# An antibody against ribonuclease P protein component 4

The target was ribonuclease P protein component 4 from the TACK group of archaea, or possibly one domain of it. Its site combined a basic strand surface, a partly hydrophobic patch with neighboring loops, and a helical edge. All structures and outcomes here came from computation, and none was checked at the bench.

Target sequence: MRELARERIDILFNMAVKVYPHNKELARRYVFLAFKIAMRARIRIPRRWRWRYCKKCFSPMIPGVNALVRIKPKGESYIVIHCLDCGNIYRIPLKRRDRGR

Starting antibody Fv: VH: EVQLQQSGAELVRPGALVKLSCKASGFTSNNYQMHWVKQRPEQGLEWIGWINTGIKKTIYDPRFRGKASITADTSSNTAYLQLSSLTSEDAAVYYCATPDIRYGYGLAYWGQGTTLTVSA VL: DIQMTQSPSSLFASLGGKVTITCKASQDIDDILAWFQHKPGKGPRLLIHYASNLQPGIPSRFSGSGSGRDYSFSISNLEPEDIATYYCLQSYKGGTFGGGTKLEIK

The two are predicted to dock like this:
């Protein structure tokens, strides 16, 4: 049951990335459906997708297309991802403090 | 190269409504942000808001909600700024501007500006 | 919403000199700050993005620095064409311009 949900989530994310250049709204629907499946199955979005979609607008975040990605070199190192579809910004630490991630 | 061409100067009466346009060229995609900026000599630059022209999502500065409405026509690569219930405080130069995603968050491309005059 | 406090509001400087302008944000904006030059009758010109990255074609006598809430912009070896008003813009959340700095050269 949960393995089927993970498989469906992977399919939906892959479809979202492929369709985004042609139909951005459909891409967002696929990502949102993947999110809903994870919630109903009470599982987390697989780690490979965690920073590949915007939690605010549910666009897939594709670097150089609709997302700006920068590594901040000064101070504590982290990655900044800016979703250019809705303007939301994510900060991802480069140090792995949480081993369950 | 990205170029932004704005509509011509406007002279309007108080209480009226005006719609300013900004036509973009040189983009290879309809997935870009179009920003609107108000400039008054003594008030400097004020950010009004932006629209993502691909998904039609808008964000406004709170001070312009109810005053400004930003729309876009993807087929003509044109963004619009509509201003309602005009007063003398709306008299300004209005710019459209867009970032170059390759160079980060800055507004790299600007239109020539549209002067709006409001007179009784 | 994020407030930007730009200082000073005006400057007088000599040719060949150096000036520094500051912008302070009401919260951490993660270096998502740009600097603009604005001359009368022209649209604003982007000089610096992401706090310190010089735009292509902008002379190296323009520089930016800072982090968190506190940002600085400097022009060294001032030239007559540098007479303008300068603005910062945060783009971390929506957008907010600083109040501007009028630069005059004597």
């Amino acid at each position: 049951m949960r393995e089927l949900a993970r498989e469906r989530i992977d399919i939906l994310f892959n479809m979202a990335v492929k369709v985004y250049p042609h139909n951005k709204e459909l891409a967002r629907r696929y990502v949102f459906l993947a999110f809903k499946i994870a919630m109903r199955a009470r599982i987390r979005i697989p780690r490979r997708w965690r920073w590949r979609y915007c939690k605010k607008c549910f666009s897939p975040m594709i670097p150089g297309v609709n997302a700006l990605v920068r590594i901040k070199p000064k101070g504590e190192s982290y990655i900044v991802i800016h979703c250019l579809d809705c303007g939301n910004i994510y900060r991802i630490p480069l140090k792995r403090r949480d081993r369950g991630r | 190269e990205v170029q932004l061409q704005q509509s011509g100067a406007e002279l309007v009466r108080p209480g009226a409504l005006v719609k300013l346009s900004c036509k973009a060229s040189g983009f290879t995609s309809n997935n870009y942000q179009m920003h609107w900026v108000k400039q008054r000599p003594e008030q400097g630059l004020e950010w009004i808001g932006w629209i993502n022209t691909g998904i039609k999502k808008t964000i406004y500065d709170p001070r312009f909600r109810g005053k400004a409405s930003i729309t876009a026509d993807t087929s003509s690569n044109t963004a619009y700024l509509q201003l309602s219930s005009l007063t003398s405080e709306d008299a300004a130069v209005y710019y459209c501007a867009t970032p170059d995603i390759r160079y980060g968050y800055g507004l790299a491309y600007w239109g020539q500006g549209t002067t709006l005059t409001v007179s009784a | 919403d994020i407030q930007m406090t730009q200082s000073p509001s005006s400057l007088f400087a000599s040719l060949g000199g150096k000036v520094t302008i500051t912008c302070k944000a009401s919260q951490d904006i993660d270096d998502i700050l740009a600097w603009f030059q604005h001359k009368p009758g022209k649209g604003p010109r982007l000089l610096i993005h992401y706090a310190s990255n010089l735009q292509p074609g902008i002379p190296s006598r323009f520089s930016g620095s800072g982090s968190g809430r506190d940002y600085s912009f400097s022009i060294s070896n001032l030239e007559p064409e540098d007479i303008a008003t300068y603005y910062c813009l945060q783009s971390y959340k929506g957008g907010t311009f600083g109040g501007g700095t009028k630069l005059e050269i004597k």

Numbering runs sequentially along each chain. HC and LC mark the binder's heavy and light chains, and residues without either label belong to the target. Each variant was built on the incumbent, the best design up to that point, and compared with it.

## The heavy chain's H2 and H3 loops

We began with HC I55->Y and HC Y105->F, and predicted binding seemed about level with the incumbent. In CDR-H2, the isoleucine had rested against target K24 and D85; tyrosine lay against R28 and D85 and hydrogen-bonded to S59 and D85. In CDR-H3, phenylalanine kept the ring's contacts with L68 and H82 and added L84. The extra contacts brought no clear benefit, and the starting design stayed.

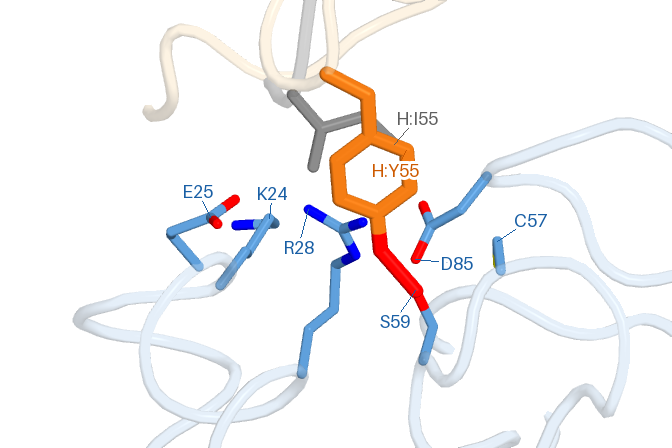
HC I55->Y near target K24, R28, S59 and D85, with the old side chain gray, the new one orange and target residues blue. Throughout, dashed lines are the polar contacts of just the one model drawn; a bond that most other predictions lack is treated as absent in the text.

## The light chain and the basic strands

For LC D31->N with LC Y50->D, the computed result was a loss in binding. The CDR-L1 aspartate had formed a salt bridge with target K72, while the CDR-L2 tyrosine had lain along R70 and hydrogen-bonded to it. The variant could not be placed reliably on the target. Losing the charge, the ring or both may have been responsible.

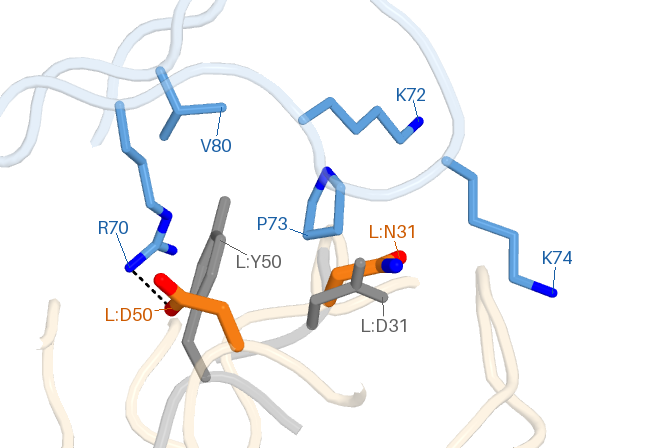
LC D31->N and LC Y50->D with target R70, K72 and V80.

LC D30->G alone weakened predicted binding. This aspartate had made salt bridges with target K72 and R91 and a hydrogen bond to Y78. With glycine, no dependable pose emerged, which suggested that the carboxylate helped anchor the light chain among these positive charges.

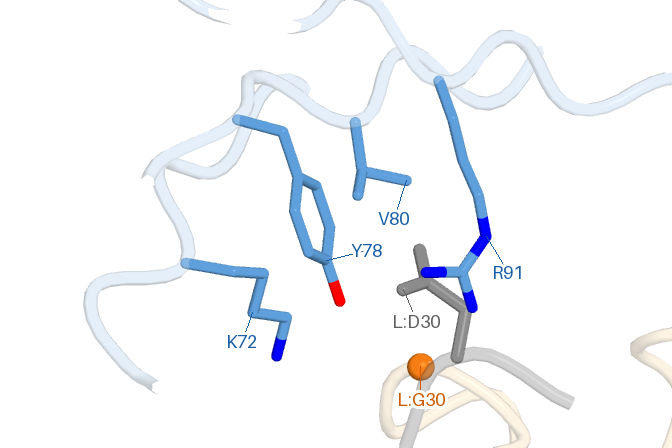
LC D30->G with target K72, Y78, V80 and R91.

## The hydrophobic patch and its surroundings

Following HC N31->D and HC P99->F, modelled binding was enhanced. The CDR-H1 asparagine had hydrogen-bonded to target Y20 and touched K24, whereas aspartate held no steady contact. In CDR-H3, proline had made no lasting contact, but phenylalanine reached L84, and nearby HC I101 gained L68. Better hydrophobic packing was a plausible explanation, though neither mutation was tried alone. Both were carried forward in the new incumbent.

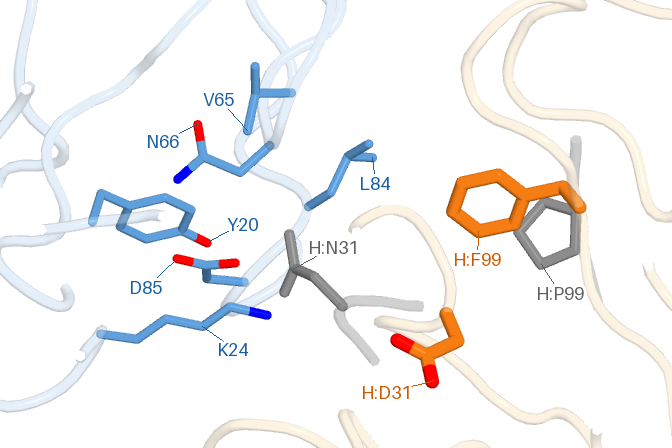
HC N31->D and HC P99->F with target Y20, K24, V65 and L84.

With HC G104->S, HC Y105->V and LC D28->G, the model suggested a less avid binder. HC 104 only grazed target L68 before and after, and LC 28 lost a marginal contact with R91. The tyrosine had covered L68, H82 and L84, but valine reached only H82, and HC I101 lost L68 as well. Thinner coverage of the patch probably contributed.

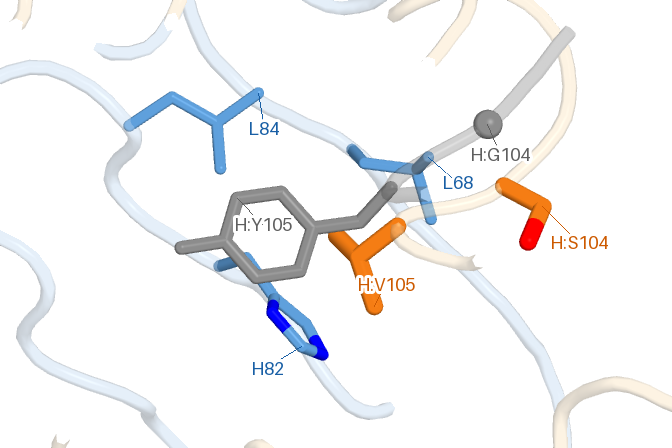
HC G104->S and HC Y105->V with target L68, H82 and L84.

Were HC G104->L, LC D31->E and LC Y92->G made, recognition was expected to deteriorate sharply. The glycine had skimmed target L68, the aspartate paired with R70 in this incumbent, and the CDR-L3 tyrosine sat against I89. No trustworthy pose remained, so crowding by leucine, a longer acid and a missing ring could not be told apart as causes.

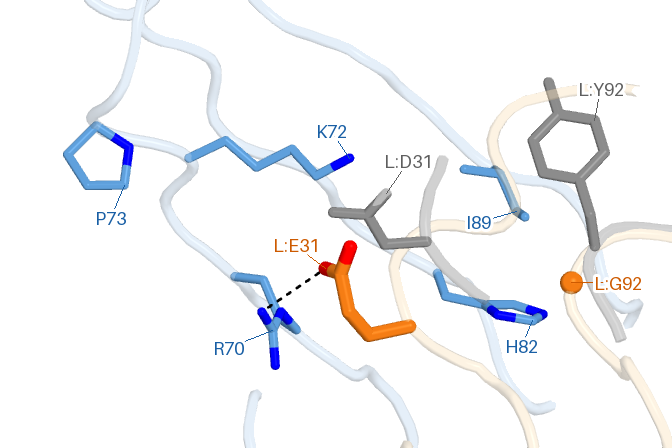
LC D31->E and LC Y92->G with target R70, K72, H82 and I89.

Predicted binding for HC Y32->L seemed far lower than for the incumbent. This CDR-H1 tyrosine had lain against target V65 and N66, and the leucine variant had no reliable placement. Since leucine is also hydrophobic, I inferred that the ring's shape or its hydroxyl mattered, either at the interface or in supporting the antibody's loops.

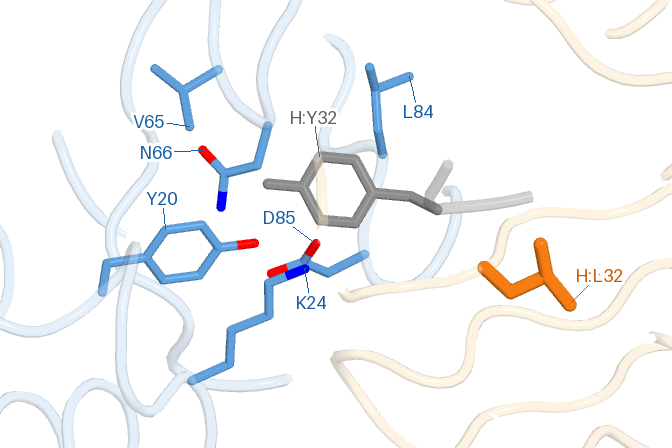
HC Y32->L, with the variant laid onto the earlier design's pose, near target Y20, V65, N66 and L84.

For LC I32->H with LC Y92->K, the computed result was a large loss. The isoleucine had only brushed target R70 and I89, while the tyrosine rested on I89. The model found no convincing pose. A lysine facing an already basic surface may have been unfavorable, but the histidine could also have contributed.

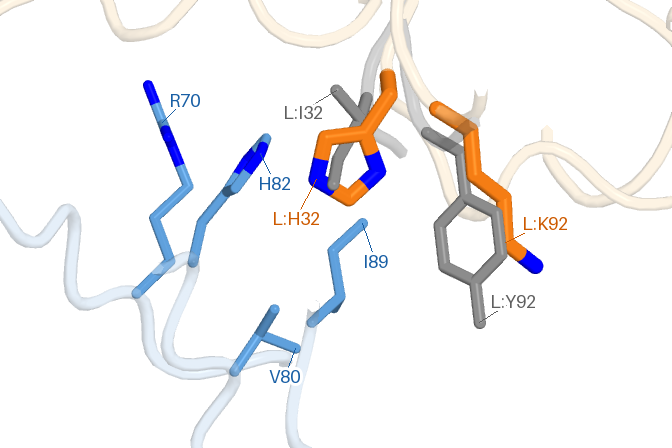
LC I32->H and LC Y92->K with target R70, V80, H82 and I89.

## CDR-H3 and the target's loops

HC I101->S weakened modelled binding. Isoleucine had nestled among target G64, V65, N66, L68 and L84. Serine still touched V65 and hydrogen-bonded to the backbone of G64 and V65, but reached neither leucine. Elsewhere, HC G54, HC I55 and LC Y50 gained contacts, while HC N52 lost its hydrogen bond to the L84 backbone. The new contacts apparently could not replace a well-fitted hydrophobic side chain.

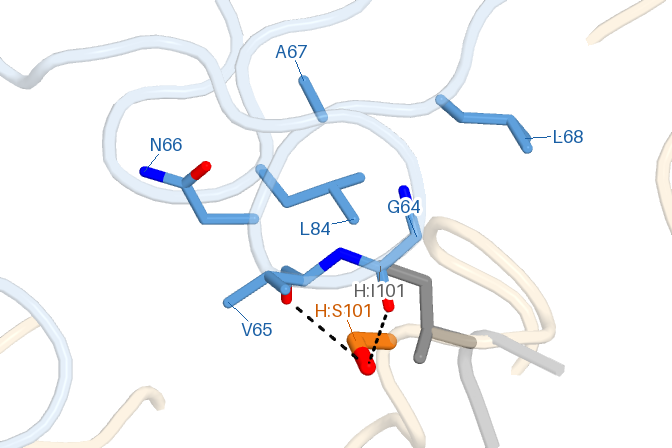
HC I101->S with target G64, V65, N66, L68 and L84.

Following HC F99->L, HC I101->L and LC Y92->D, predicted binding was greatly reduced. The original residues had met target L84, the patch around V65 and L68, and I89, respectively. The variant's pose was too uncertain to interpret. Both heavy-chain positions stayed hydrophobic, so their shape may have mattered, or the damage may have come from the light chain.

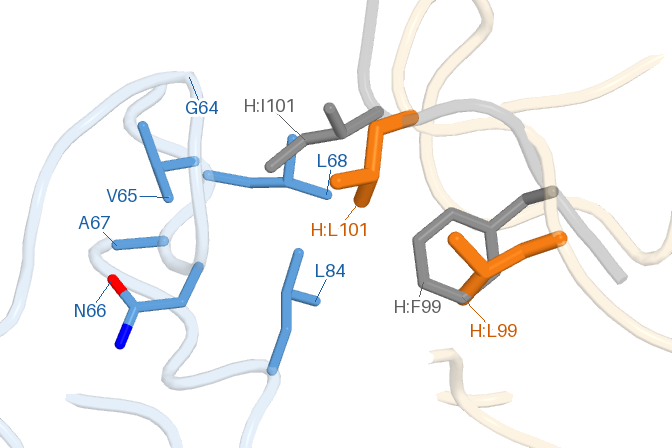
HC F99->L and HC I101->L with target V65, L68 and L84.

With HC K57->D, HC I101->W and HC Y105->D, the binder was expected to hold the target much less avidly. The lysine had touched target C86, and the other two residues had shared L68 and L84. Again there was no credible pose. Tryptophan may have been too bulky, and aspartate is costly to bury against leucines, but neither idea was isolated.

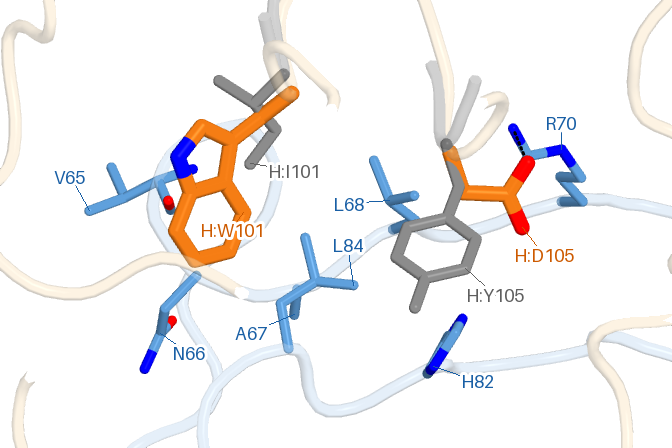
HC I101->W and HC Y105->D with target V65, L68, H82 and L84.

Were HC I101->K made alone, recognition was predicted to deteriorate. Lysine gave up the isoleucine's packing and brought its positive charge close to target K24. HC Y105 lost L68, although LC I32 gained H82. Like serine, lysine pointed to a need for nonpolar packing here, with repulsion a likely added cost. The incumbent stayed.

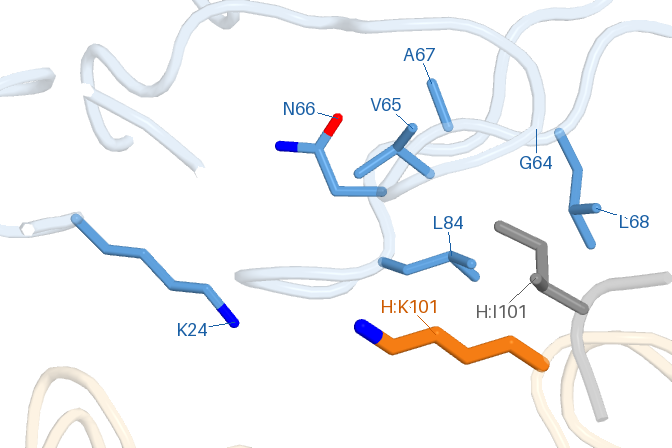
HC I101->K with target K24, V65, L68 and L84.

## The rim of the site

Predicted binding for HC K57->V seemed higher than for the incumbent. Both side chains lay against target C86 from CDR-H2. HC W50 gained contact with D85, while HC N52 lost its bond to the L84 backbone. These shifts explained little, though a compact nonpolar residue may have suited C86 better than a long, flexible, polar one. Valine was carried forward.

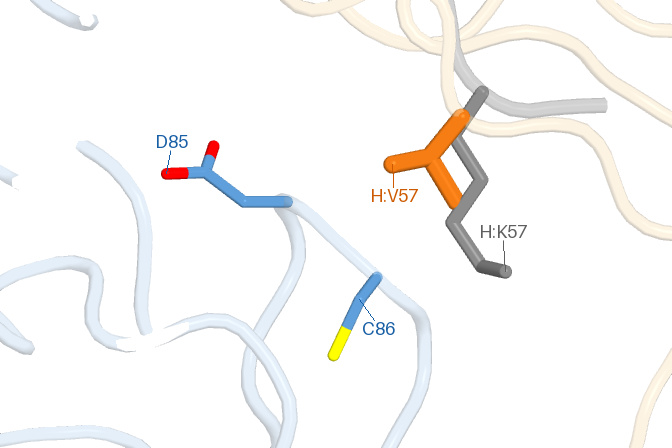
HC K57->V with target D85 and C86.

For HC D31->N, HC I55->T and LC I32->Y, the computed result was a gain in binding. Where aspartate had held no steady contact, the restored asparagine hydrogen-bonded to target Y20 and the V65 backbone and touched K24 and N66. Threonine rested on K24 and D85, in place of isoleucine on R28 and D85. LC 32 went from grazing H82 to hydrogen-bonding with it and lying against both H82 and I89.

Elsewhere, HC N30 bonded to K24, HC N52 regained the L84 backbone, and LC D30 paired with R70, while HC W50 and HC N52 lost contacts with D85. The credit could not be divided among the mutations, and all three entered the incumbent.

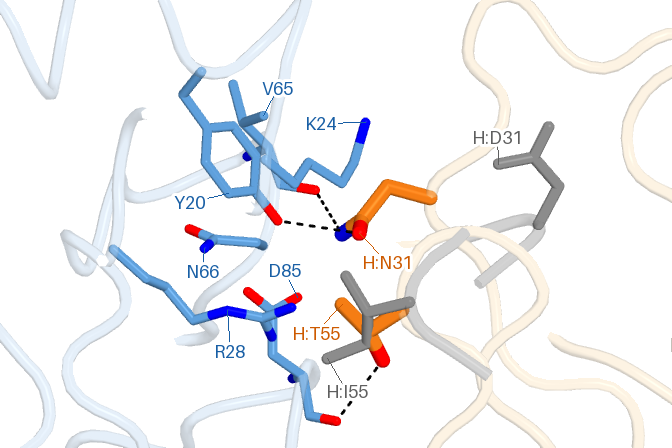
HC D31->N and HC I55->T, with the old binder laid onto the new pose, near target Y20, K24, R28, V65 and D85.

HC V57->Q greatly weakened predicted binding. Glutamine kept valine's contact with target C86 and added a hydrogen bond to the D85 backbone, while HC N31 lost its bond to the V65 backbone. The contacts did not account for so large a drop. Because glutamine is neutral, though, valine's advantage probably involved more than removing lysine's charge.

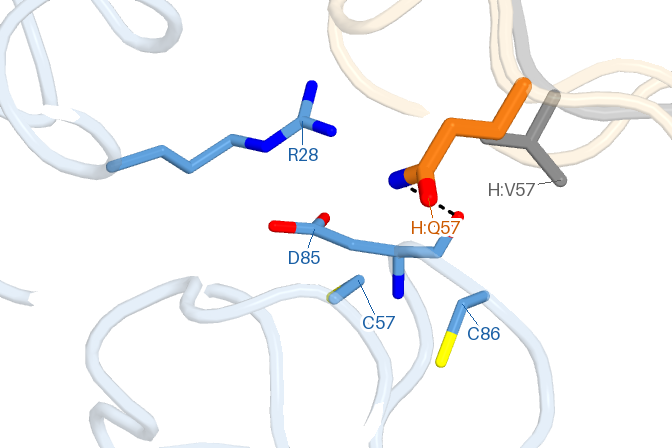
HC V57->Q with target R28, D85 and C86.

## The interface as a whole

The best design carried HC I55->T, HC K57->V, HC P99->F and LC I32->Y, with HC 31 back at asparagine. It was predicted to bind far better than the start, although its modelled interface was only moderately certain.

Final sequence: VH: EVQLQQSGAELVRPGALVKLSCKASGFTSNNYQMHWVKQRPEQGLEWIGWINTGTKVTIYDPRFRGKASITADTSSNTAYLQLSSLTSEDAAVYYCATFDIRYGYGLAYWGQGTTLTVSA VL: DIQMTQSPSSLFASLGGKVTITCKASQDIDDYLAWFQHKPGKGPRLLIHYASNLQPGIPSRFSGSGSGRDYSFSISNLEPEDIATYYCLQSYKGGTFGGGTKLEIK

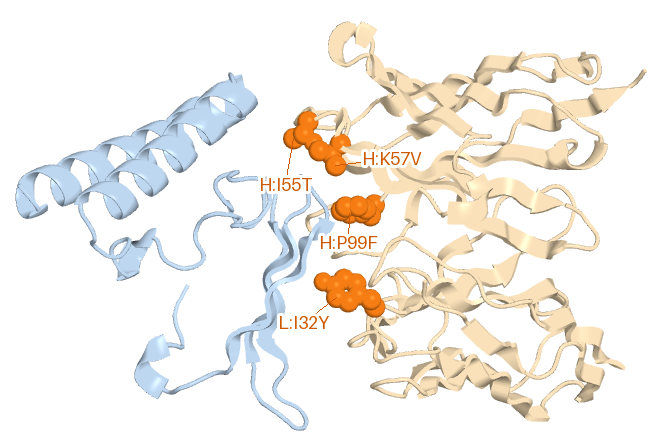
The whole final complex, with the target pale blue, the binder pale orange and side chains that differ from the start as orange spheres.

The predictions favored hydrophobic cover over target V65, L68 and L84, an acid among R70, K72 and R91, and a compact nonpolar residue at C86. Single mutations gave the clearest support for isoleucine at HC 101, tyrosine at HC 32, aspartate at LC 30 and valine at HC 57. Combined mutations supported, less directly, aromatic rings at HC 99 and HC 105 over the leucine patch, tyrosines at LC 32 and LC 92 around H82 and I89, and LC D31 and LC Y50 facing the basic strands. HC 31 and HC 55 appeared more tolerant.

The predictions argued against stripping CDR-L1 of its acids, removing contacting rings, or putting polar or positive side chains at HC 101. They also disfavored long polar residues at HC 57, where, as at HC 101, an added hydrogen bond did not make up for the loss of a suitable nonpolar side chain.